Designing a minibinder against a bacterial PilZ domain protein

The target was a bacterial PilZ domain-containing protein. Its binding site lay mostly on β-strands, with neighbouring loops and the end of a helix at the margins.

Target sequence: MNEKRKHSRVDSIYLLNYVHLDKNDKQLMQGMGRTINVSESGIMLETHVAFGENDTVDVVVGLKEDMVTIRGKVIFTRTAESGRYQSGIQFLVIEDASLATLRRYIDAFNALSANA

The starting design was a helical minibinder of 94 residues that met the target mainly through its second and third helices.

Starting sequence: MKLEDLTKEEQKKARKEFEELAKEIEKDLEELFKEVETKSVKELEEKYLKILLKMNELVEKGFPFDDLKETLEKPIKLWTKIGNLILEKDAKEQ

Predicted starting complex, target first:
Amino acid sequence: MNEKRKHSRVDSIYLLNYVHLDKNDKQLMQGMGRTINVSESGIMLETHVAFGENDTVDVVVGLKEDMVTIRGKVIFTRTAESGRYQSGIQFLVIEDASLATLRRYIDAFNALSANA
Amino acid sequence: MKLEDLTKEEQKKARKEFEELAKEIEKDLEELFKEVETKSVKELEEKYLKILLKMNELVEKGFPFDDLKETLEKPIKLWTKIGNLILEKDAKEQ
Repeated sequence: MNEKRKHSRVDSIYLLNYVHLDKNDKQLMQGMGRTINVSESGIMLETHVAFGENDTVDVVVGLKEDMVTIRGKVIFTRTAESGRYQSGIQFLVIEDASLATLRRYIDAFNALSANA
Repeated sequence: MKLEDLTKEEQKKARKEFEELAKEIEKDLEELFKEVETKSVKELEEKYLKILLKMNELVEKGFPFDDLKETLEKPIKLWTKIGNLILEKDAKEQ
């Protein structure tokens, strides 16, 4: 339990679009997730719907006018408070063109967290 | 730069910009919701993702988490509902 700043985690509300896919890569649903943390290898995402372990999820990360879709695999999902779920997603192959945008997203997320 | 490092005048201006952007996001979502039946999937998806960018612009203003959570809860729910309507429309068209 993080007691520092009670209930305030370093501005962890940075948002992205997710697309939940079935095993045939058909889109099951999409929505908005809250980025809990993010790195070049993966992301922890909070959503109102649960993903299953090993499900495929596309995350659409956008910063200003740059948007990229990055495919990942759900490694785990756990229940969170208030009917929400937190999923750890490991990114699969990230194209070089997408990597620059992901790095800027990570930098923006980290800068925002440091300001909280 | 942290919000708390700003002068009181600058904080007041930032709060006004925050509130104006939040209202713009709500208006954009309401308009997009009405457009689902009449616009192409491509046009709907472009607007849908642009609203995501505005929401992240709002987040980047650096207000406390409780302010952001309260402001964005309704927009996030509507945005998610619209997104699934767009997917449903896409499935019907191909």

All structures and binding effects described here were predicted by computation, and none was measured at the bench. Each variant was made from the best design so far, the incumbent, and compared with it.

1. The first variant combined Asn56→Ser in helix 2 with Thr80→Ser in helix 3. Asn56 lay against target Leu15 and hydrogen-bonded to its backbone, while Thr80 only grazed target Gln30, Gly31 and Met32. Predicted affinity fell sharply, and the complex could not be modelled reliably. Serine may have been too short to reach the Leu15 backbone, although the two edits were not separated.

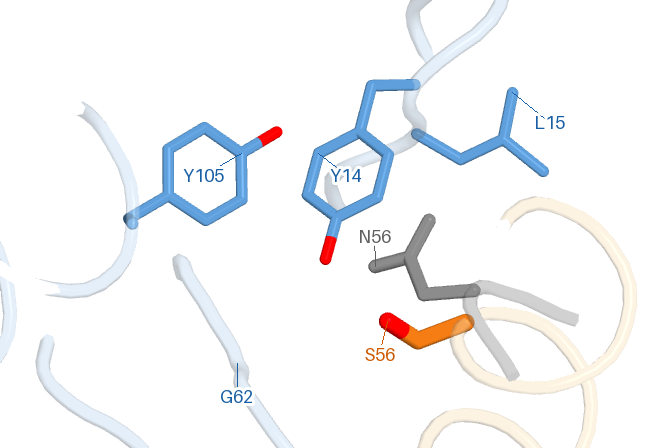
Asn56→Ser near target Tyr14, Leu15 and Gly62, with the old side chain in gray, the new one in orange and target residues in blue. Dashes in these pictures mark polar contacts in a single prediction; the text follows the consensus of the predictions, so the two can differ.

2. Trp79→Asn changed a helix 3 residue that rested on target Asn17, Gly31 and Met32. The edit was predicted to be strongly deleterious, and left the binder without a convincing placement. A glycine exposes a flat patch of strand that a ring can cover, and a small amide was probably a poor substitute.

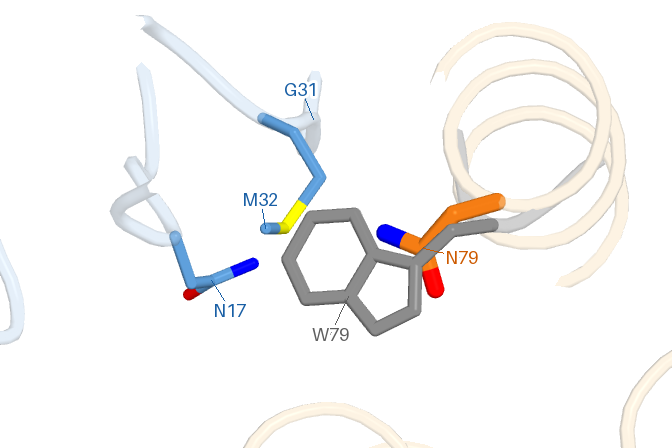
Trp79→Asn beside target Asn17, Gly31 and Met32.

3. In helix 2, Leu52→Tyr replaced a side chain that lay along target Leu15, Leu16 and Asn17. This was expected to reduce affinity. No dependable complex emerged, but a rigid ring with a polar tip may have fitted this largely nonpolar spot less well than leucine.

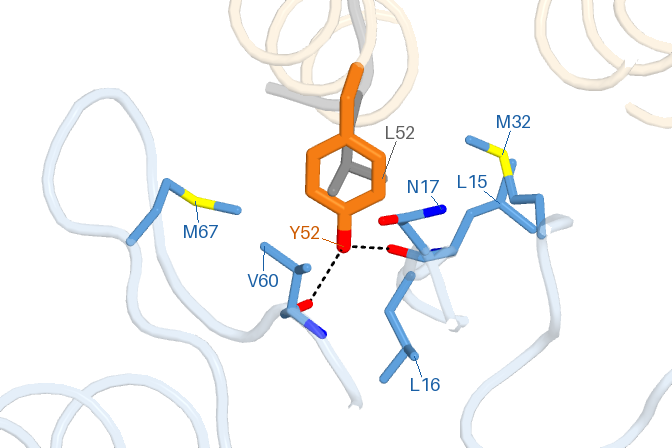
Leu52→Tyr among target Leu15, Leu16, Asn17 and Val60.

4. Leu52→Phe altered the same contact, together with Leu72→Met at a helix 3 position that just brushed target Leu15. Predicted affinity dropped steeply, with no clear binding mode. Phenylalanine lacks the hydroxyl of tyrosine, which hinted that the ring itself was unwelcome, though the methionine could have contributed.

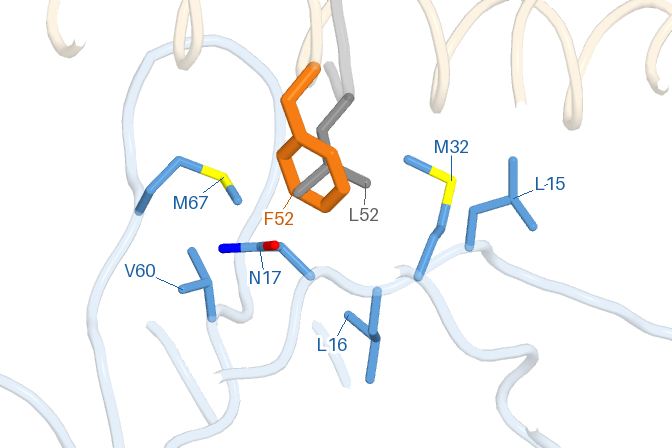
Leu52→Phe with target Leu15, Leu16, Asn17 and Met32.

5. Leu52→Val and Asn56→Tyr changed two binder residues that both touched target Leu15. The pair was predicted to be highly deleterious, and the binder's position became uncertain. Valine has less reach than leucine, and tyrosine is unlikely to reproduce a compact amide's backbone hydrogen bond, so either edit could have been responsible.

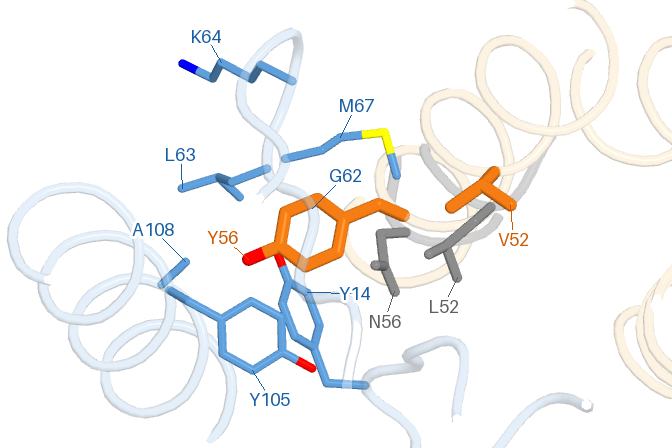
Asn56→Tyr and Leu52→Val near target Tyr14, Gly62, Leu63 and Met67.

6. Asn56→Gln lengthened the amide that bonded to target Leu15, while Lys81→Arg changed a helix 3 residue with no persistent target contact. Predicted affinity fell, and no trustworthy arrangement was obtained. Hydrogen bonds to a backbone depend closely on geometry, so one extra methylene may have been too much, though an effect of the arginine was not excluded.

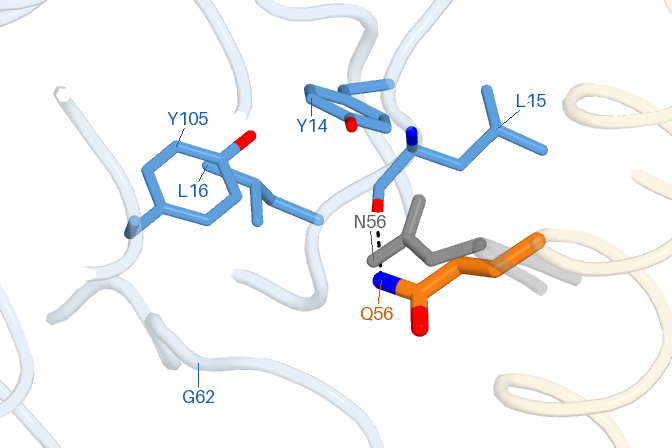
Asn56→Gln beside target Tyr14, Leu15 and Gly62.

7. Late in helix 3, Ile86→Gln was paired with Leu87→Gln. Ile86 had no regular partner on the target, whereas Leu87 leaned on target Gln27, Met29 and Gln30. The edits were expected to reduce affinity greatly. The complex was poorly defined, perhaps through loss of nonpolar contact with target Met29, weaker packing within the binder, or both.

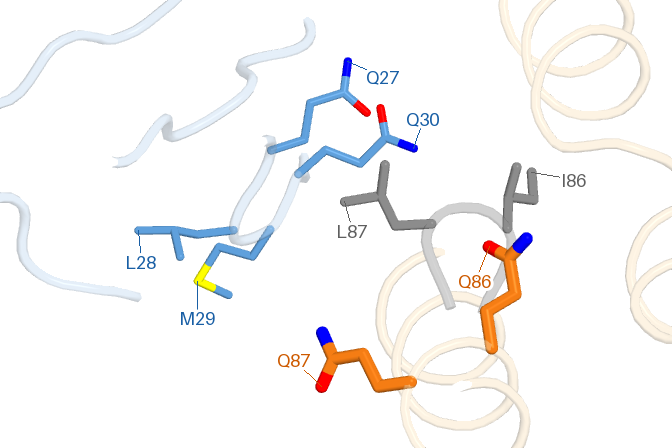
Leu87→Gln and Ile86→Gln by target Gln27, Leu28, Met29 and Gln30.

8. Leu52→Trp and Asn56→Tyr put aromatic rings at two positions that had contacted the target strand around Leu15. A large fall in predicted affinity followed, with no reliable docking. The rings may have held helix 2 away from the strand, besides removing the asparagine's hydrogen bond.

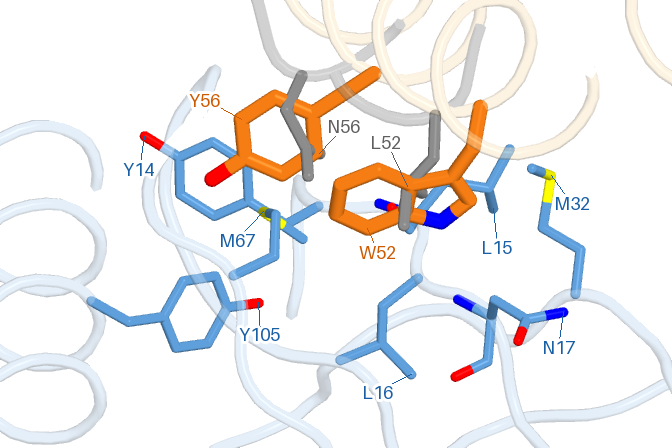
Leu52→Trp and Asn56→Tyr with target Tyr14, Leu15, Leu16 and Asn17.

9. Lys2→Arg changed a residue in the binder's N-terminal loop that touched target Asn115, and Leu87→Arg replaced the leucine on target Gln27, Met29 and Gln30. This variant was predicted to be deleterious and could not be placed with confidence. As in variant 7, a polar residue at binder position 87 was a plausible cause, but neither variant tested it alone.

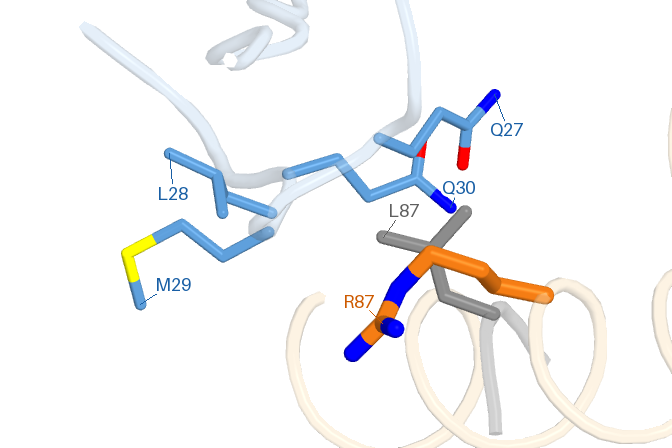
Leu87→Arg near target Gln27, Met29 and Gln30.

10. Leu52→Tyr, on target Leu15 to Asn17, returned alongside Asn84→Asp in helix 3, where the asparagine had hydrogen-bonded to the backbone of target Gln30. Predicted affinity fell heavily, and the binding mode was unresolved. The loss exceeded that from the tyrosine alone, suggesting an added cost from aspartate, whose charged side chain cannot donate a hydrogen bond as an amide does.

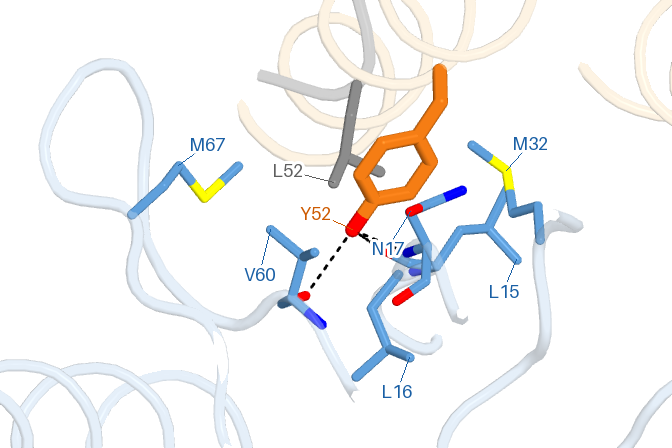
Leu52→Tyr beside target Leu15, Asn17, Val60 and Met67.

11. Gly83→Tyr added a side chain where the backbone of helix 3 hydrogen-bonded to target Gln30. It was expected to reduce affinity severely. There was no credible complex to inspect, but glycine probably allowed a closeness between helix and strand that tyrosine obstructed.

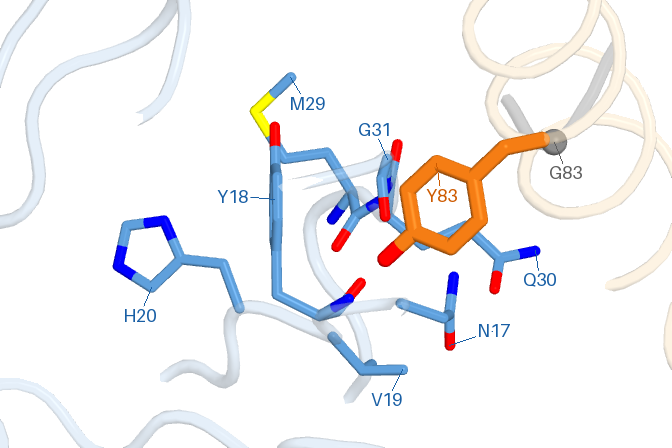
Gly83→Tyr among target Asn17, Tyr18, Met29, Gln30 and Gly31.

12. Leu52→Ala trimmed the side chain on target Leu15, Leu16 and Asn17 to a methyl group. Predicted affinity fell, and the binder found no well-defined position. Alanine presumably left a gap, and since tyrosine had also lost on its own, this spot seemed to select for shape as well as nonpolar character. The starting design remained the incumbent.

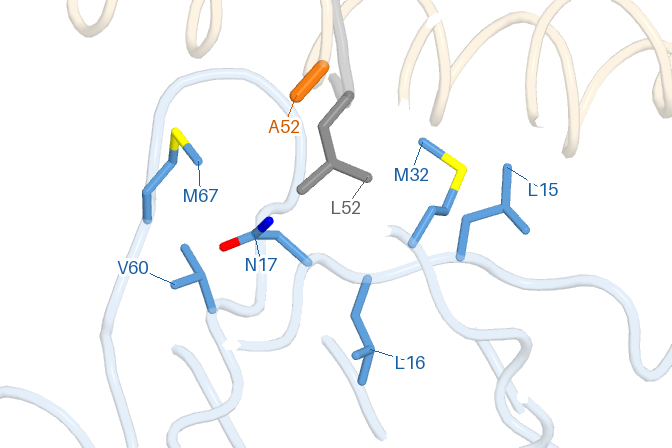
Leu52→Ala with target Leu15, Leu16, Asn17 and Val60.

13. Trp79→Tyr exchanged the ring on target Asn17, Gly31 and Met32, and Ala91→Lys changed a residue near the end of helix 3 that had no lasting target contact. Predicted affinity rose sharply, and this variant became the incumbent. Tyr79 stayed on target Gly31 and Met32 but left Asn17, while Lys91 only skimmed target Gln27 and Leu28. In helix 2, Leu52 gained contact with target Val60, Asn56 reached target Leu63, and Glu60 formed a salt bridge with target Lys64. The smaller ring may have let the whole binder settle more snugly, although the gain could not be assigned to either edit alone.

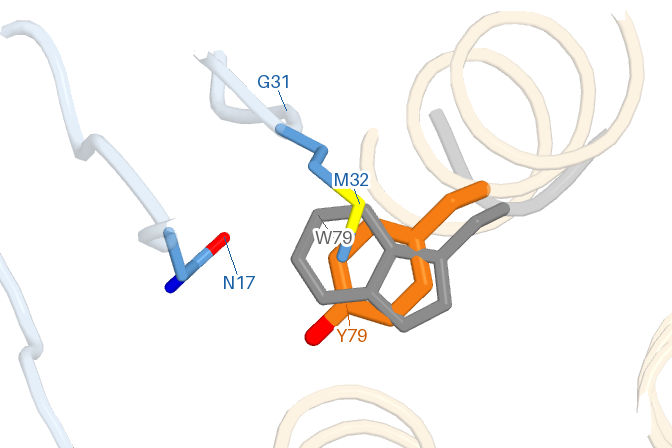
Trp79→Tyr beside target Asn17, Gly31 and Met32.

14. Asn56→Met was made on the new incumbent, where Asn56 touched target Tyr14, Leu15 and Leu63 and hydrogen-bonded to the target backbone at Leu15 and Gly62. The edit was predicted to be strongly deleterious. Met56 contacted target Met67 instead, and binder Leu52 lost its hold on target Leu15, Leu16 and Val60. The amide's hydrogen bonds, which methionine cannot reproduce, had probably kept this part of helix 2 in register.

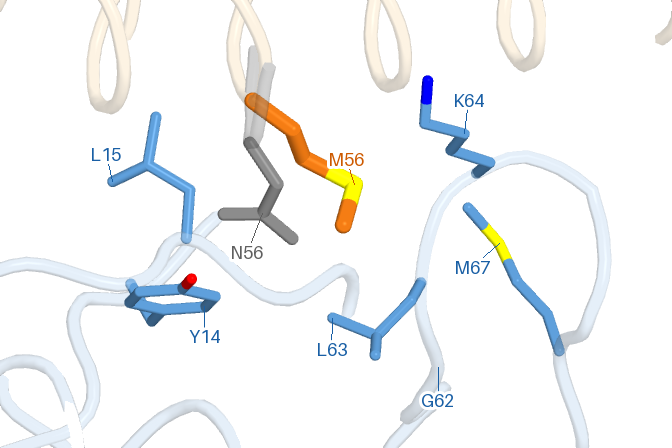
Asn56→Met among target Tyr14, Leu15, Gly62, Leu63 and Met67.

15. Tyr48→Thr in helix 2 came with Thr80→Ile. Tyr48 rested on target Gln30, and Thr80 by now sat on target Gly31 and hydrogen-bonded to the backbone of target Met32. Predicted affinity fell a long way, leaving no dependable model of the complex. Isoleucine has no hydroxyl for that bond and threonine lacks the reach of tyrosine, so both edits may have cost something.

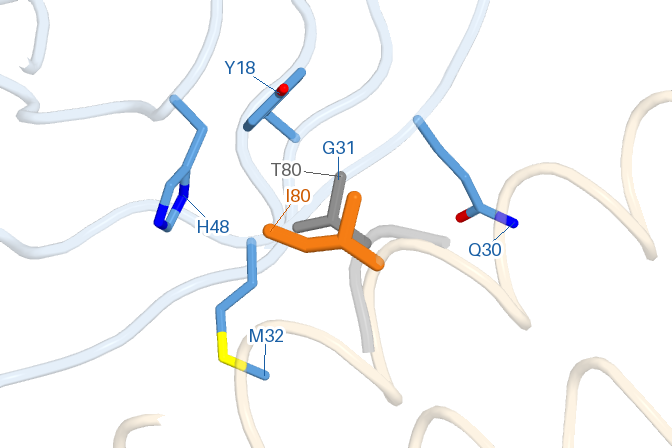
Thr80→Ile near target Gln30, Gly31 and Met32.

16. Lys2→Leu changed the N-terminal loop residue, which in this incumbent made only glancing contact with target Asn115. It was expected to reduce affinity. Leu2 made no consistent target contact, while binder Asn56 parted from target Leu63 and binder Ile76 from target Arg34. The local contacts did not explain these distant losses.

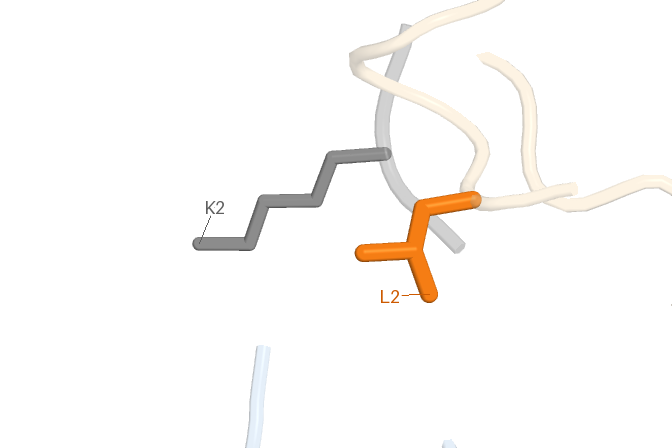
Lys2→Leu, with no target residue near enough to be drawn.

17. Met55→Glu replaced a helix 2 residue lying on target Leu15 and Met32, and Leu68→Val shortened a helix 3 residue on target Ile13. Together they were predicted to be very deleterious. Glu55 kept only target Met32, and Val68 scarcely reached target Ile13. Elsewhere, binder Leu52 traded target Val60 for Asn17, and binder Leu53 left target Gly62 and Leu63. New hydrogen bonds from binder Lys2 and Phe65 to the target backbone at Asn115 and Asp11, respectively, did not compensate. A carboxylate on a nonpolar patch was a likely cause, though the valine may have shared in it.

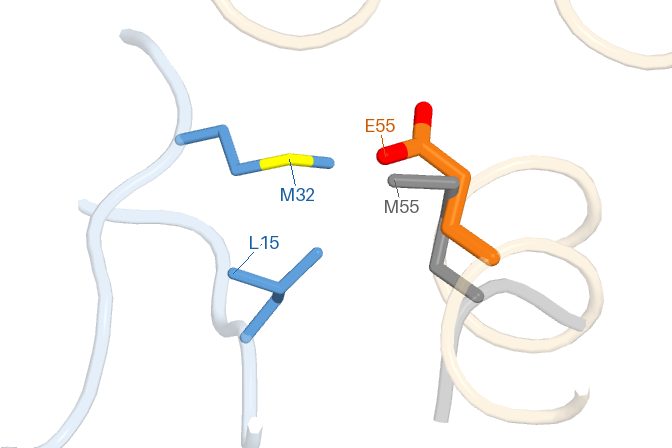
Met55→Glu beside target Leu15 and Met32.

18. Lys69→Asp reversed the charge of a residue early in helix 3 that had lain against target Ile13. The edit was expected to enhance affinity and was carried forward into a new incumbent. Asp69 formed salt bridges with target Arg34 and Arg84, and its backbone hydrogen-bonded to that same Arg34. Binder Leu72 gained contact with target Leu15 and binder Glu73 hydrogen-bonded to target His48, although binder Leu68 left target Ile13. The edit probably turned repulsion from the two arginines into attraction.

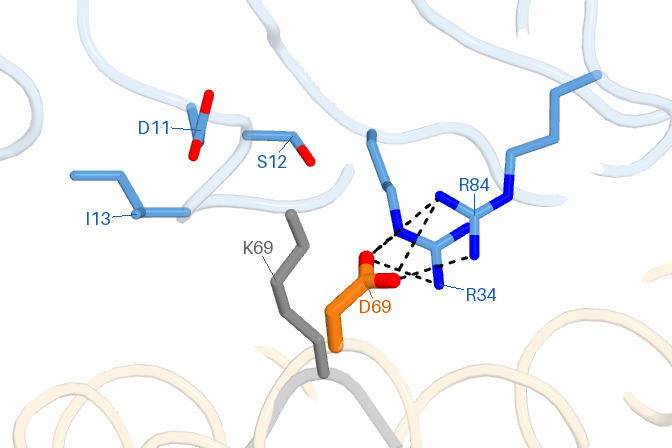
Lys69→Asp with target Ile13, Arg34 and Arg84.

19. Leu53→Val and Glu60→His both lay in helix 2. Leu53 covered target Gly62, Leu63, Lys64 and Met67, while Glu60 touched and hydrogen-bonded to target Tyr14. Predicted affinity fell. Val53 retained only target Lys64, and His60 made just faint contact with target Tyr14 and Leu112. Binder Asn56 lost its bond to target Gly62 and binder Leu72 left target Leu15, although binder Glu73 and Ile76 gained packing against target His48. Reduced nonpolar coverage and the missing bond to target Tyr14 could each have contributed.

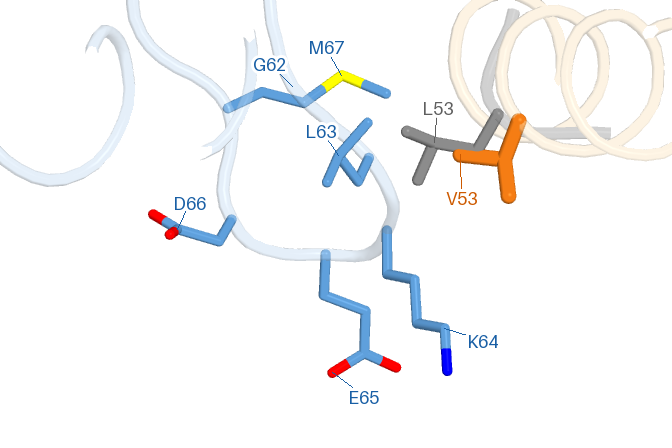
Leu53→Val near target Gly62, Leu63, Lys64 and Met67.

The best design overall was variant 18, carrying Trp79→Tyr, Ala91→Lys and Lys69→Asp. Its predicted affinity was far above that of the start, and its interface was modelled with confidence.

Final sequence: MKLEDLTKEEQKKARKEFEELAKEIEKDLEELFKEVETKSVKELEEKYLKILLKMNELVEKGFPFDDLDETLEKPIKLYTKIGNLILEKDKKEQ

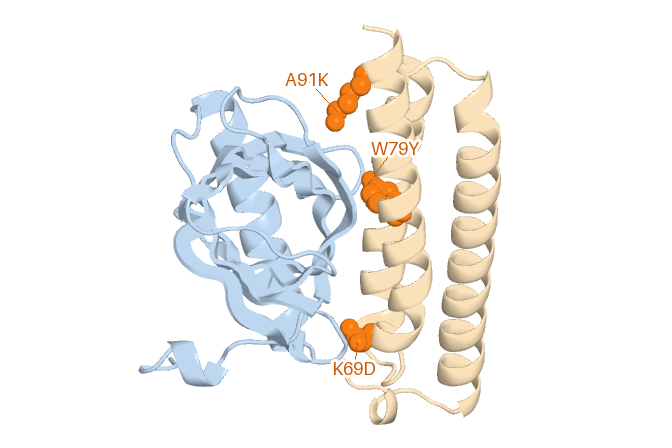
The final complex, with the target in pale blue, the binder in pale orange and the side chains that differ from the start as orange spheres.

On binder helix 2, the predictions favoured nonpolar side chains around a precisely placed amide. Leu52, Met55 and Val59 surrounded target Leu15, and Leu53 covered the target segment around Leu63. Asn56 bonded to the target backbone at Leu15 and Gly62, and binder Glu60 to target Tyr14. Every variant that replaced binder Leu52 or Asn56 lowered predicted affinity, whether the new residue was larger or smaller.

On helix 3, they favoured acidic residues, Asp69 and Glu73, facing target Arg34 and Arg84, and an aromatic ring at position 79 over target Gly31 and Met32, where tyrosine did best in company with Lys91. The preferred design also kept Thr80 and Asn84 for hydrogen bonds to the target backbone, Gly83 for close approach, and Leu87 against target Met29. The predictions argued against bulk at binder position 83, a small polar residue at 79, a positive charge at 69 and, for unclear reasons, leucine at 2. With less certainty, because the edits came in pairs, they also disfavoured polar or charged replacements for binder Met55 and Leu87.